Nanobody against the Magnetococcus L,D-TPase catalytic domain: what each substitution does at the interface

The target is an L,D-TPase (L,D-transpeptidase) catalytic domain-containing protein from Magnetococcus, and the sequence used here may be one domain of it. Enzymes of this family are best known for cross-linking peptidoglycan in bacterial cell walls.

Target sequence: MSDSERIALGRRTLYQHGWQGARPALYLHGPSQQLFAYHGDGALWGRWRISTARHGFGNQDGSGCTPTGCHQLGDFIGDGEPIGMRFIGREPTGEVALTPLDPTADYITTRIIRLKGTETGINEGAGVDSFARYIYIHGTPHEAQLGQPVSHGCIRMKSAHLMTLFAGFAPGDQLYIDAGVA

The binder is a nanobody of 126 residues, numbered sequentially along the chain shown rather than by an antibody scheme.

Starting nanobody: QVQLQESGGGLVAAGGSLRLSCAASGNTSNILLMGWYRQAPGKERELVASIFRSGLAEYADSVKGRFTISRDNAKNTVYLAMASLKPEDTAVYYCAALARLPSTVPGRRGPSEIYWGQGTQVTVSS

Modelled complex:
Amino acid sequence: MSDSERIALGRRTLYQHGWQGARPALYLHGPSQQLFAYHGDGALWGRWRISTARHGFGNQDGSGCTPTGCHQLGDFIGDGEPIGMRFIGREPTGEVALTPLDPTADYITTRIIRLKGTETGINEGAGVDSFARYIYIHGTPHEAQLGQPVSHGCIRMKSAHLMTLFAGFAPGDQLYIDAGVA
Amino acid sequence: QVQLQESGGGLVAAGGSLRLSCAASGNTSNILLMGWYRQAPGKERELVASIFRSGLAEYADSVKGRFTISRDNAKNTVYLAMASLKPEDTAVYYCAALARLPSTVPGRRGPSEIYWGQGTQVTVSS
């Protein structure tokens, strides 16, 4: 699948799931590990390599998988903090974690955007709730690994790309997570 | 509420250089990020380079090492210095600005809006 085909697929998918084109929206293409951002008029705004879960896509609590389907962006956390600020429990630690880092630790850096599932029984509700599972978009100090599915459920981004996303998007904006063909 | 005016496009031979400028006017105090996108015929508009008010810059892989983005915060102007130009760089180049709009609800994060210039043609002859 070409980049042009992925861009068109994302736009089409967002419109099919209720995007009306007034606000920017996000489409995550799982097979290519890419996040596409569209301006409200449908024009491509950004195309970023990202990482989803090592265990693949799935909605069950405790699965370690990245959820699928329709979401909204929830809480935006970390405004005013320096790039690389490490977070624990959604709180800034005061430590900037750029490098070197413990390769076995899951580091959440720079900014956090929480995800709210909007499909009751699929990614919202008991046992499958993306928000209750603490699924985030966040930064990582391991930017060389982006493009590989290496997380424990969250969506990892290069900190500079996350700063752009964080600045341009708002709570309630749409995200579709496309696991692709199994 | 933000107007963007690009300049500096034109025809140049392969290996040559151009410098694009984009001046922002209107309600510029809330501009967070400015940058350049390009669109070749039949292709999607793609990011070329962007720069935050702080000076943090990002580049597309295809232009890294050849293009340099800079900004003059006092003039609300961004520049794209393009060197070692290739025919593949032929496109309409659009300036873009991302601005935070004030919220009508005190304490609530206001929406962000992206503004586009009219575009300037860059043509690189082989």

All structures and binding effects here are computed, not measured.

The modelled site centers on a target helix containing Ala160, Met163, Thr164, Phe166, Ala167 and Gly168. Around it lie the aromatic residues Trp45 and Phe76, plus His39 and Ile83. Lys158 and Arg11 add positive charge. It is therefore a largely nonpolar surface with basic spots and some exposed backbone. In the starting model, the nanobody's CDR1 and CDR2 cover the helix, while CDR3 reaches Trp45, Phe76 and the Phe166–Gly168 stretch. Framework residues Tyr37 and Glu44 contact Trp45 and Arg11. Each variant below is built on the incumbent, which at first is the starting nanobody.

1. The first variant is p.Leu32Ala/p.Glu58Tyr. Leu32, in CDR1, only grazes target Ala167. Glu58, in CDR2, forms a salt bridge with target Lys158 and packs against Ala160. Predicted affinity decreases sharply, and the incumbent stays. The model gives no trustworthy placement for this variant, so its new contacts can't be read. A likely factor is that Tyr58 has no negative charge to offer Lys158, though the two substitutions are not separated.

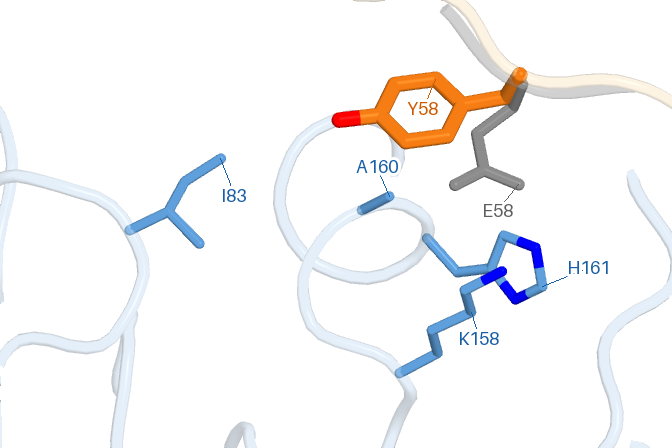
Close-up of p.Glu58Tyr laid onto the earlier design's pose, with the old side chain gray, the new one orange, and target residues Ile83, Lys158, Ala160 and His161 blue. These views use one predicted model apiece and draw its polar contacts as dashes; the text counts only contacts that most of the models share.

2. Next comes p.Phe52Ala/p.Ser112Ala. Phe52, in CDR2, packs against target Met163. Ser112, in CDR3, hydrogen-bonds through its side chain to the backbone of Ala167 and through its own backbone to Arg23, and it also sits against Gly168. The variant is much less likely to bind, by the model, and is dropped. No reliable pose emerges. Alanine removes most of the nonpolar surface at 52 and the hydroxyl at 112, and either loss could plausibly hurt.

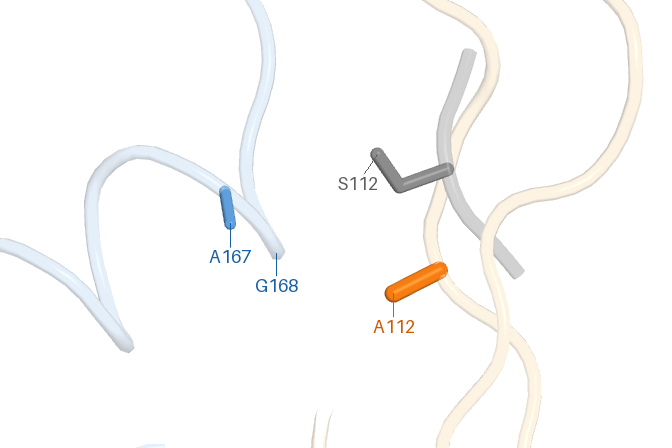
Close-up of p.Ser112Ala, with target residues Ala167 and Gly168.

3. This variant is p.Glu58Thr/p.Ser112His. The incumbent is still the starting nanobody, so Glu58 pairs with target Lys158 and rests on Ala160, while Ser112 holds the backbone of Ala167, touches Gly168 and bonds to Arg23 through its own backbone. The variant ranks far lower, and the incumbent is unchanged. Its position on the target is not modelled with confidence. Threonine is neutral, so it can't replace the salt bridge, and histidine is much bulkier than serine; the pair doesn't show which matters more.

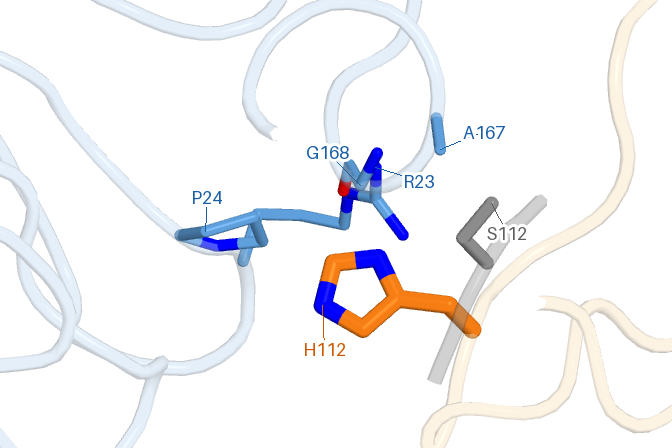
Close-up of p.Ser112His, with target residues Arg23, Pro24, Ala167 and Gly168.

4. In p.Leu33Val/p.Ser112Ala, the CDR1 residue Leu33 starts out packed on target Thr164, and Ser112 has the same contacts with Ala167, Gly168 and Arg23 as before. By the model, binding becomes far less likely, and the variant is not carried forward. Again there is no dependable pose to inspect. Valine is a shorter nonpolar side chain than leucine, and alanine lacks serine's hydroxyl, so both contacts may weaken.

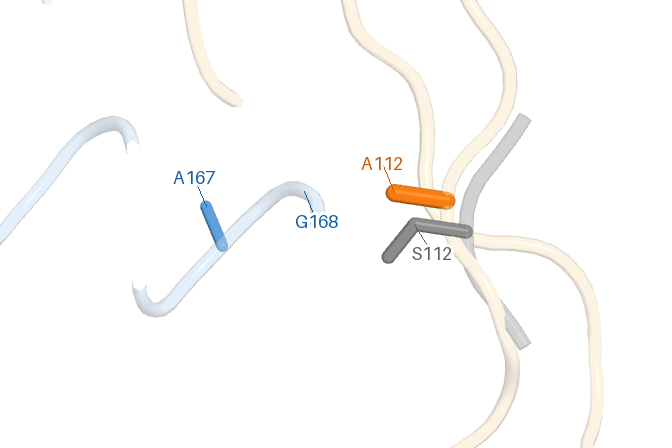
Close-up of p.Ser112Ala, with target residues Ala167 and Gly168.

5. The substitutions in p.Thr104Arg/p.Arg108Gln both fall in CDR3. Neither Thr104 nor Arg108 keeps a steady contact with the target in the incumbent. Predicted affinity increases, and this variant becomes the incumbent. Yet Arg104 and Gln108 show no steady target contact either, and elsewhere Ile114 loses its packing on target Trp45. The contacts don't explain the gain, and the credit belongs to the pair.

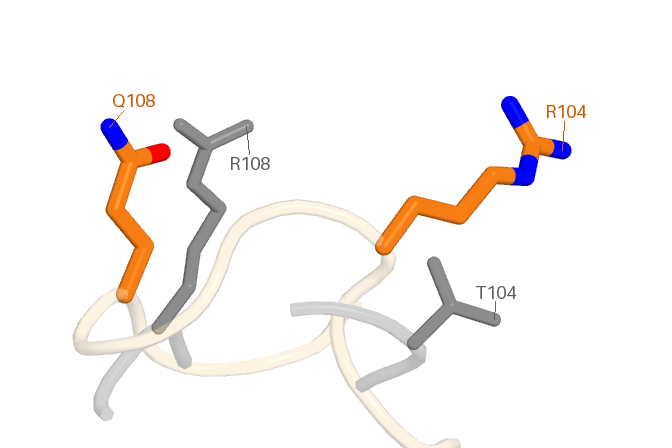
Close-up of p.Thr104Arg and p.Arg108Gln, where no target residue is close enough to be drawn.

6. CDR1 changes at neighboring positions in p.Leu32Val/p.Leu33Asp. In the new incumbent, Leu32 still only grazes target Ala167, and Leu33 packs on Thr164. The variant ranks far lower and is set aside. The model can't place it confidently. The more suspect substitution is Leu33Asp, which puts a negative charge where a nonpolar side chain was packing, but this is an inference from a double change.

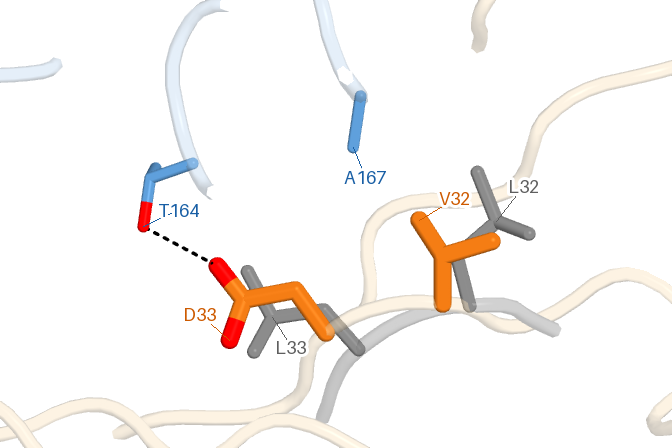
Close-up of p.Leu32Val and p.Leu33Asp, with target residues Thr164 and Ala167.

7. Two CDR3 residues change in p.Ser112Tyr/p.Ile114Leu. Ser112 now hydrogen-bonds through its side chain to the backbone of target Ala167 and packs on Gly168; Ile114 packs on His39. Predicted affinity falls steeply, leaving the incumbent in place. With no settled pose, the new contacts are unknown. Tyrosine keeps a hydroxyl but adds a large ring, which suggests that size is a problem at 112. Leucine's share is unresolved.

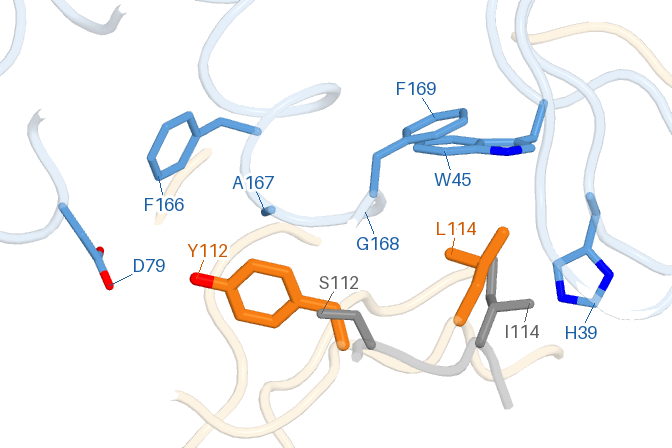
Close-up of p.Ser112Tyr and p.Ile114Leu, with target residues His39, Trp45, Asp79, Phe166, Ala167, Gly168 and Phe169.

8. Another CDR3 pair is p.Arg100Gln/p.Ser112Arg. Arg100 makes only slight contact with target Ala167 in this incumbent, whereas Ser112 bonds to that residue's backbone and lies against Gly168. The model rates the variant much less likely to bind, so it goes no further. It yields no credible pose. Arginine is far larger than serine, and crowding at 112 is a reasonable guess; the effect of Gln100 can't be isolated.

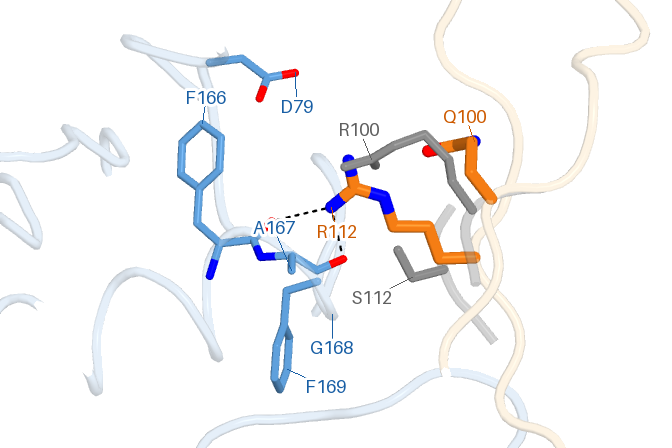
Close-up of p.Arg100Gln and p.Ser112Arg, with target residues Asp79, Phe166, Ala167, Gly168 and Phe169.

9. CDR2 and CDR3 each change once in p.Phe52Leu/p.Arg109Pro. Phe52 packs on target Met163. Arg109 packs on Phe76 and Phe166, and its side chain hydrogen-bonds to the backbones of Phe166 and Phe169. The variant ranks higher and becomes the incumbent. Leu52 keeps Met163, while Pro109 gives up the hydrogen bonds and packs on Phe76 and Pro171. Elsewhere, Leu33 gains Trp45, Tyr37 trades a hydrogen bond to Trp45 for one to His39, and Arg100 gains one to the backbone of Phe169. Glu44 loses its packing on Ile7, and Glu58 loses its salt bridge with Lys158. Nonpolar side chains plausibly suit both spots, but the pair shares the credit.

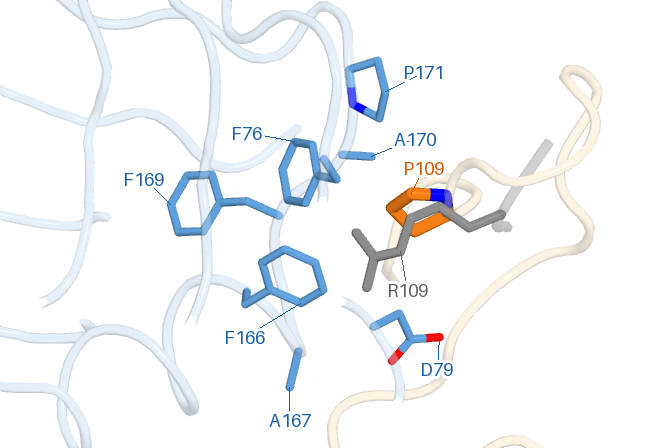
Close-up of p.Arg109Pro, with target residues Phe76, Asp79, Phe166, Ala167, Phe169, Ala170 and Pro171.

10. The next variant is p.Glu58Met/p.Pro111Ile. In the current incumbent, Glu58 packs on target Ala160 and His161 and hydrogen-bonds to His161. Pro111, in CDR3, makes only marginal contact with Ala170. Predicted affinity drops heavily, and the incumbent holds. The pose is too uncertain to read. Methionine is neutral and a poor hydrogen-bonding partner, so losing the bond to His161 is a plausible cause, with Ile111 not ruled out.

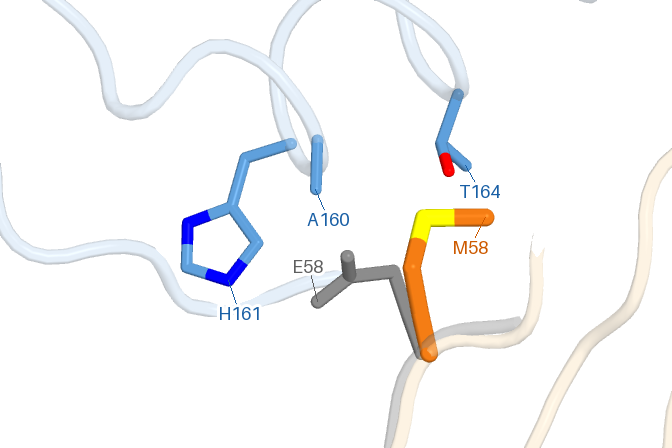
Close-up of p.Glu58Met laid onto the earlier design's pose, with target residues Ala160, His161 and Thr164.

11. In p.Leu33Tyr/p.Leu56Val, Leu33 begins packed on target Trp45 and Thr164, and the CDR2 residue Leu56 on Ile83, Ala160 and Met163. The variant ranks far lower and is rejected. This time the contacts can be compared: Tyr33 keeps Trp45 but loses Thr164, and Val56 has no steady target contact at all. Valine's shorter side chain may cover too little of the nonpolar pocket, although both positions lose contacts.

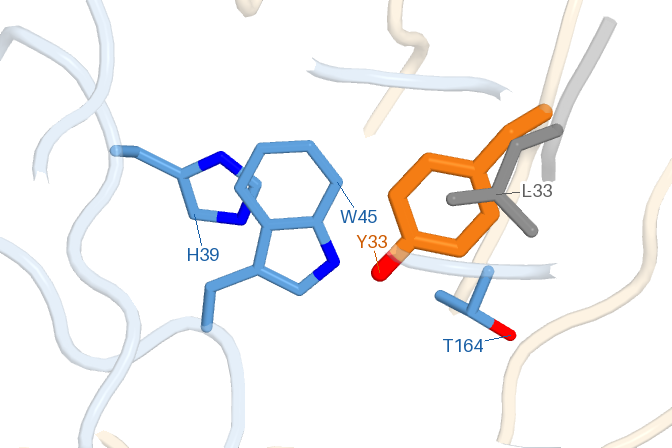
Close-up of p.Leu33Tyr, with target residues His39, Trp45 and Thr164.

12. This variant is p.Ser50Leu/p.Pro109Glu. Ser50, in CDR2, makes only a glancing contact with target Thr164, while Pro109 packs on Phe76 and Pro171. By the model, the variant is far less likely to bind, and the incumbent remains. No firm pose is available. Glutamate puts a negative charge against a nonpolar patch, which probably suits it poorly, but Leu50 may contribute too.

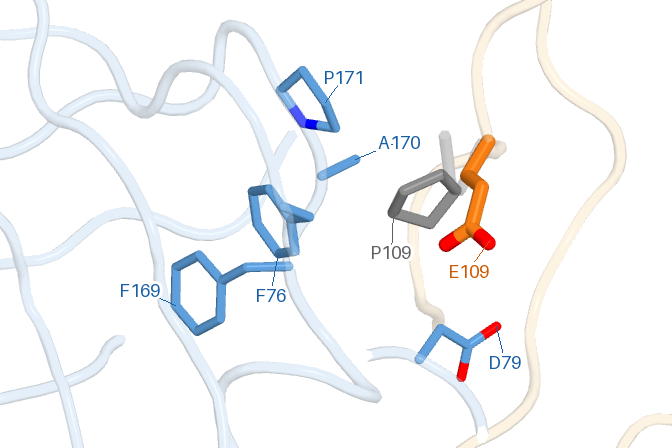
Close-up of p.Pro109Glu, with target residues Phe76, Asp79, Phe169, Ala170 and Pro171.

13. Larger side chains enter CDR2 and CDR3 in p.Leu56Phe/p.Ile114Arg. Leu56 packs on target Ile83, Ala160 and Met163; Ile114 packs on His39. Predicted affinity decreases greatly, and the variant is discarded. The model doesn't commit to a binding pose. Phenylalanine may be too big for the space leucine fills, and arginine swaps a nonpolar contact for a charged one; the data don't separate them.

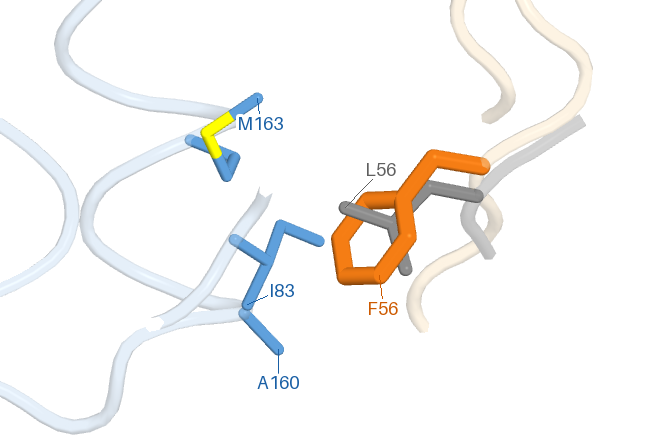
Close-up of p.Leu56Phe, with target residues Ile83, Ala160 and Met163.

14. CDR1 and CDR3 change together in p.Leu32Asp/p.Ile114Val. Leu32 barely meets target Ala167, and Ile114 packs on His39. The variant is more likely to bind, by the model, and takes over as the incumbent. Asp32 has the same marginal contact with Ala167, and Val114 still packs on His39. Nearby, Leu98 gains packing on His39 and loses Gly168. Valine resembles isoleucine in shape and polarity, which fits the preserved contact, but the contacts don't clearly account for the gain.

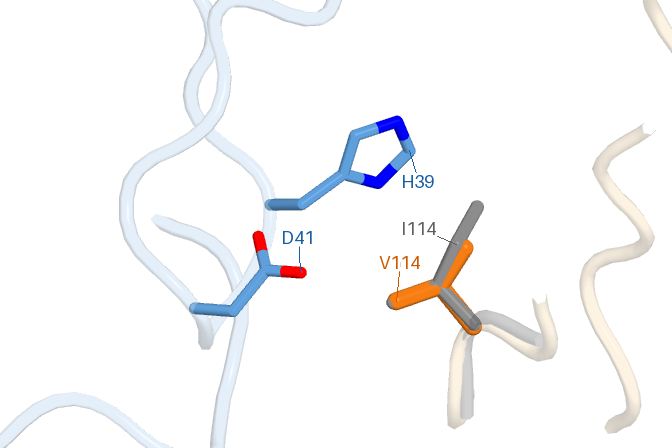
Close-up of p.Ile114Val, with target residues His39 and Asp41.

15. The variant p.Leu52Ile/p.Arg100Pro changes CDR2 and CDR3. Leu52 packs on target Met163. Arg100 now hydrogen-bonds through its side chain to the backbones of Phe166, Ala167 and Phe169 and packs on Gly168. The variant ranks far lower, so the incumbent stands. It has no confident placement. Proline's side chain can't form hydrogen bonds, so losing Arg100's network is a likely contributor; Ile52 remains untested alone.

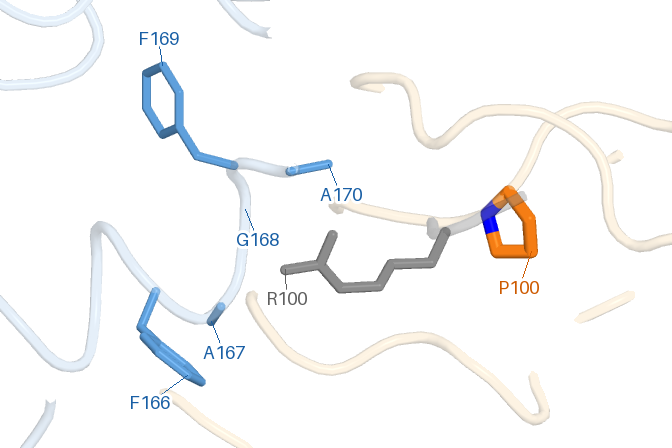
Close-up of p.Arg100Pro laid onto the earlier design's pose, with target residues Phe166, Ala167, Gly168, Phe169 and Ala170.

The overall best is the variant from paragraph 14, which carries p.Leu32Asp/p.Phe52Leu/p.Thr104Arg/p.Arg108Gln/p.Arg109Pro/p.Ile114Val relative to the start. Its predicted affinity is much higher than the starting nanobody's, and its modelled interface is confident.

Final nanobody: QVQLQESGGGLVAAGGSLRLSCAASGNTSNIDLMGWYRQAPGKERELVASILRSGLAEYADSVKGRFTISRDNAKNTVYLAMASLKPEDTAVYYCAALARLPSRVPGQPGPSEVYWGQGTQVTVSS

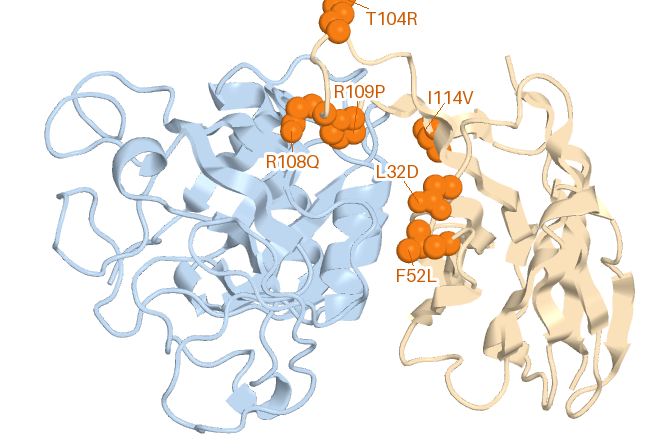
The whole final complex, with the target pale blue, the binder pale orange, and the side chains that differ from the start shown as orange spheres.

What does this target want from a binder? On its nonpolar surface, the predictions favor fitted, medium-sized nonpolar side chains. Leu33 sits on target Trp45 and Thr164, and variants with Val, Asp or Tyr there all fall. Leu56 covers Ile83, Ala160 and Met163, and neither Val nor Phe ranks well. At 52, Leu keeps Met163 and belongs to an improved pair, while Ala and Ile appear only in failed ones. Val114 holds His39, whereas Leu and Arg fail in their pairs. Pro109 suits the patch formed by Phe76, Ala170 and Pro171; Glu there is best avoided.

The polar positions look just as demanding. Ser112 is small and hydrogen-bonds to target backbone, and Ala, His, Tyr and Arg all come out badly, so both small size and a hydroxyl seem to matter. Arg100 is worth keeping for its bonds to the backbones of Phe166, Ala167 and Phe169. Glu58 meets Lys158 early on and His161 in the final model, and none of its neutral replacements, Tyr, Thr or Met, ranks well. In the final model Gln108 also contacts Asp75, Phe76 and Pro171, with a hydrogen bond to the backbone of Phe76.

Tyr37, Glu44, Leu98 and Trp116 also touch the target, at His39, Arg11, Trp45 and Asp41 among others, but they are never varied, so their importance is only suggested by their contacts. Nearly every lesson here comes from paired substitutions, so single changes at 52, 58, 112 and 114 would be the most informative next test.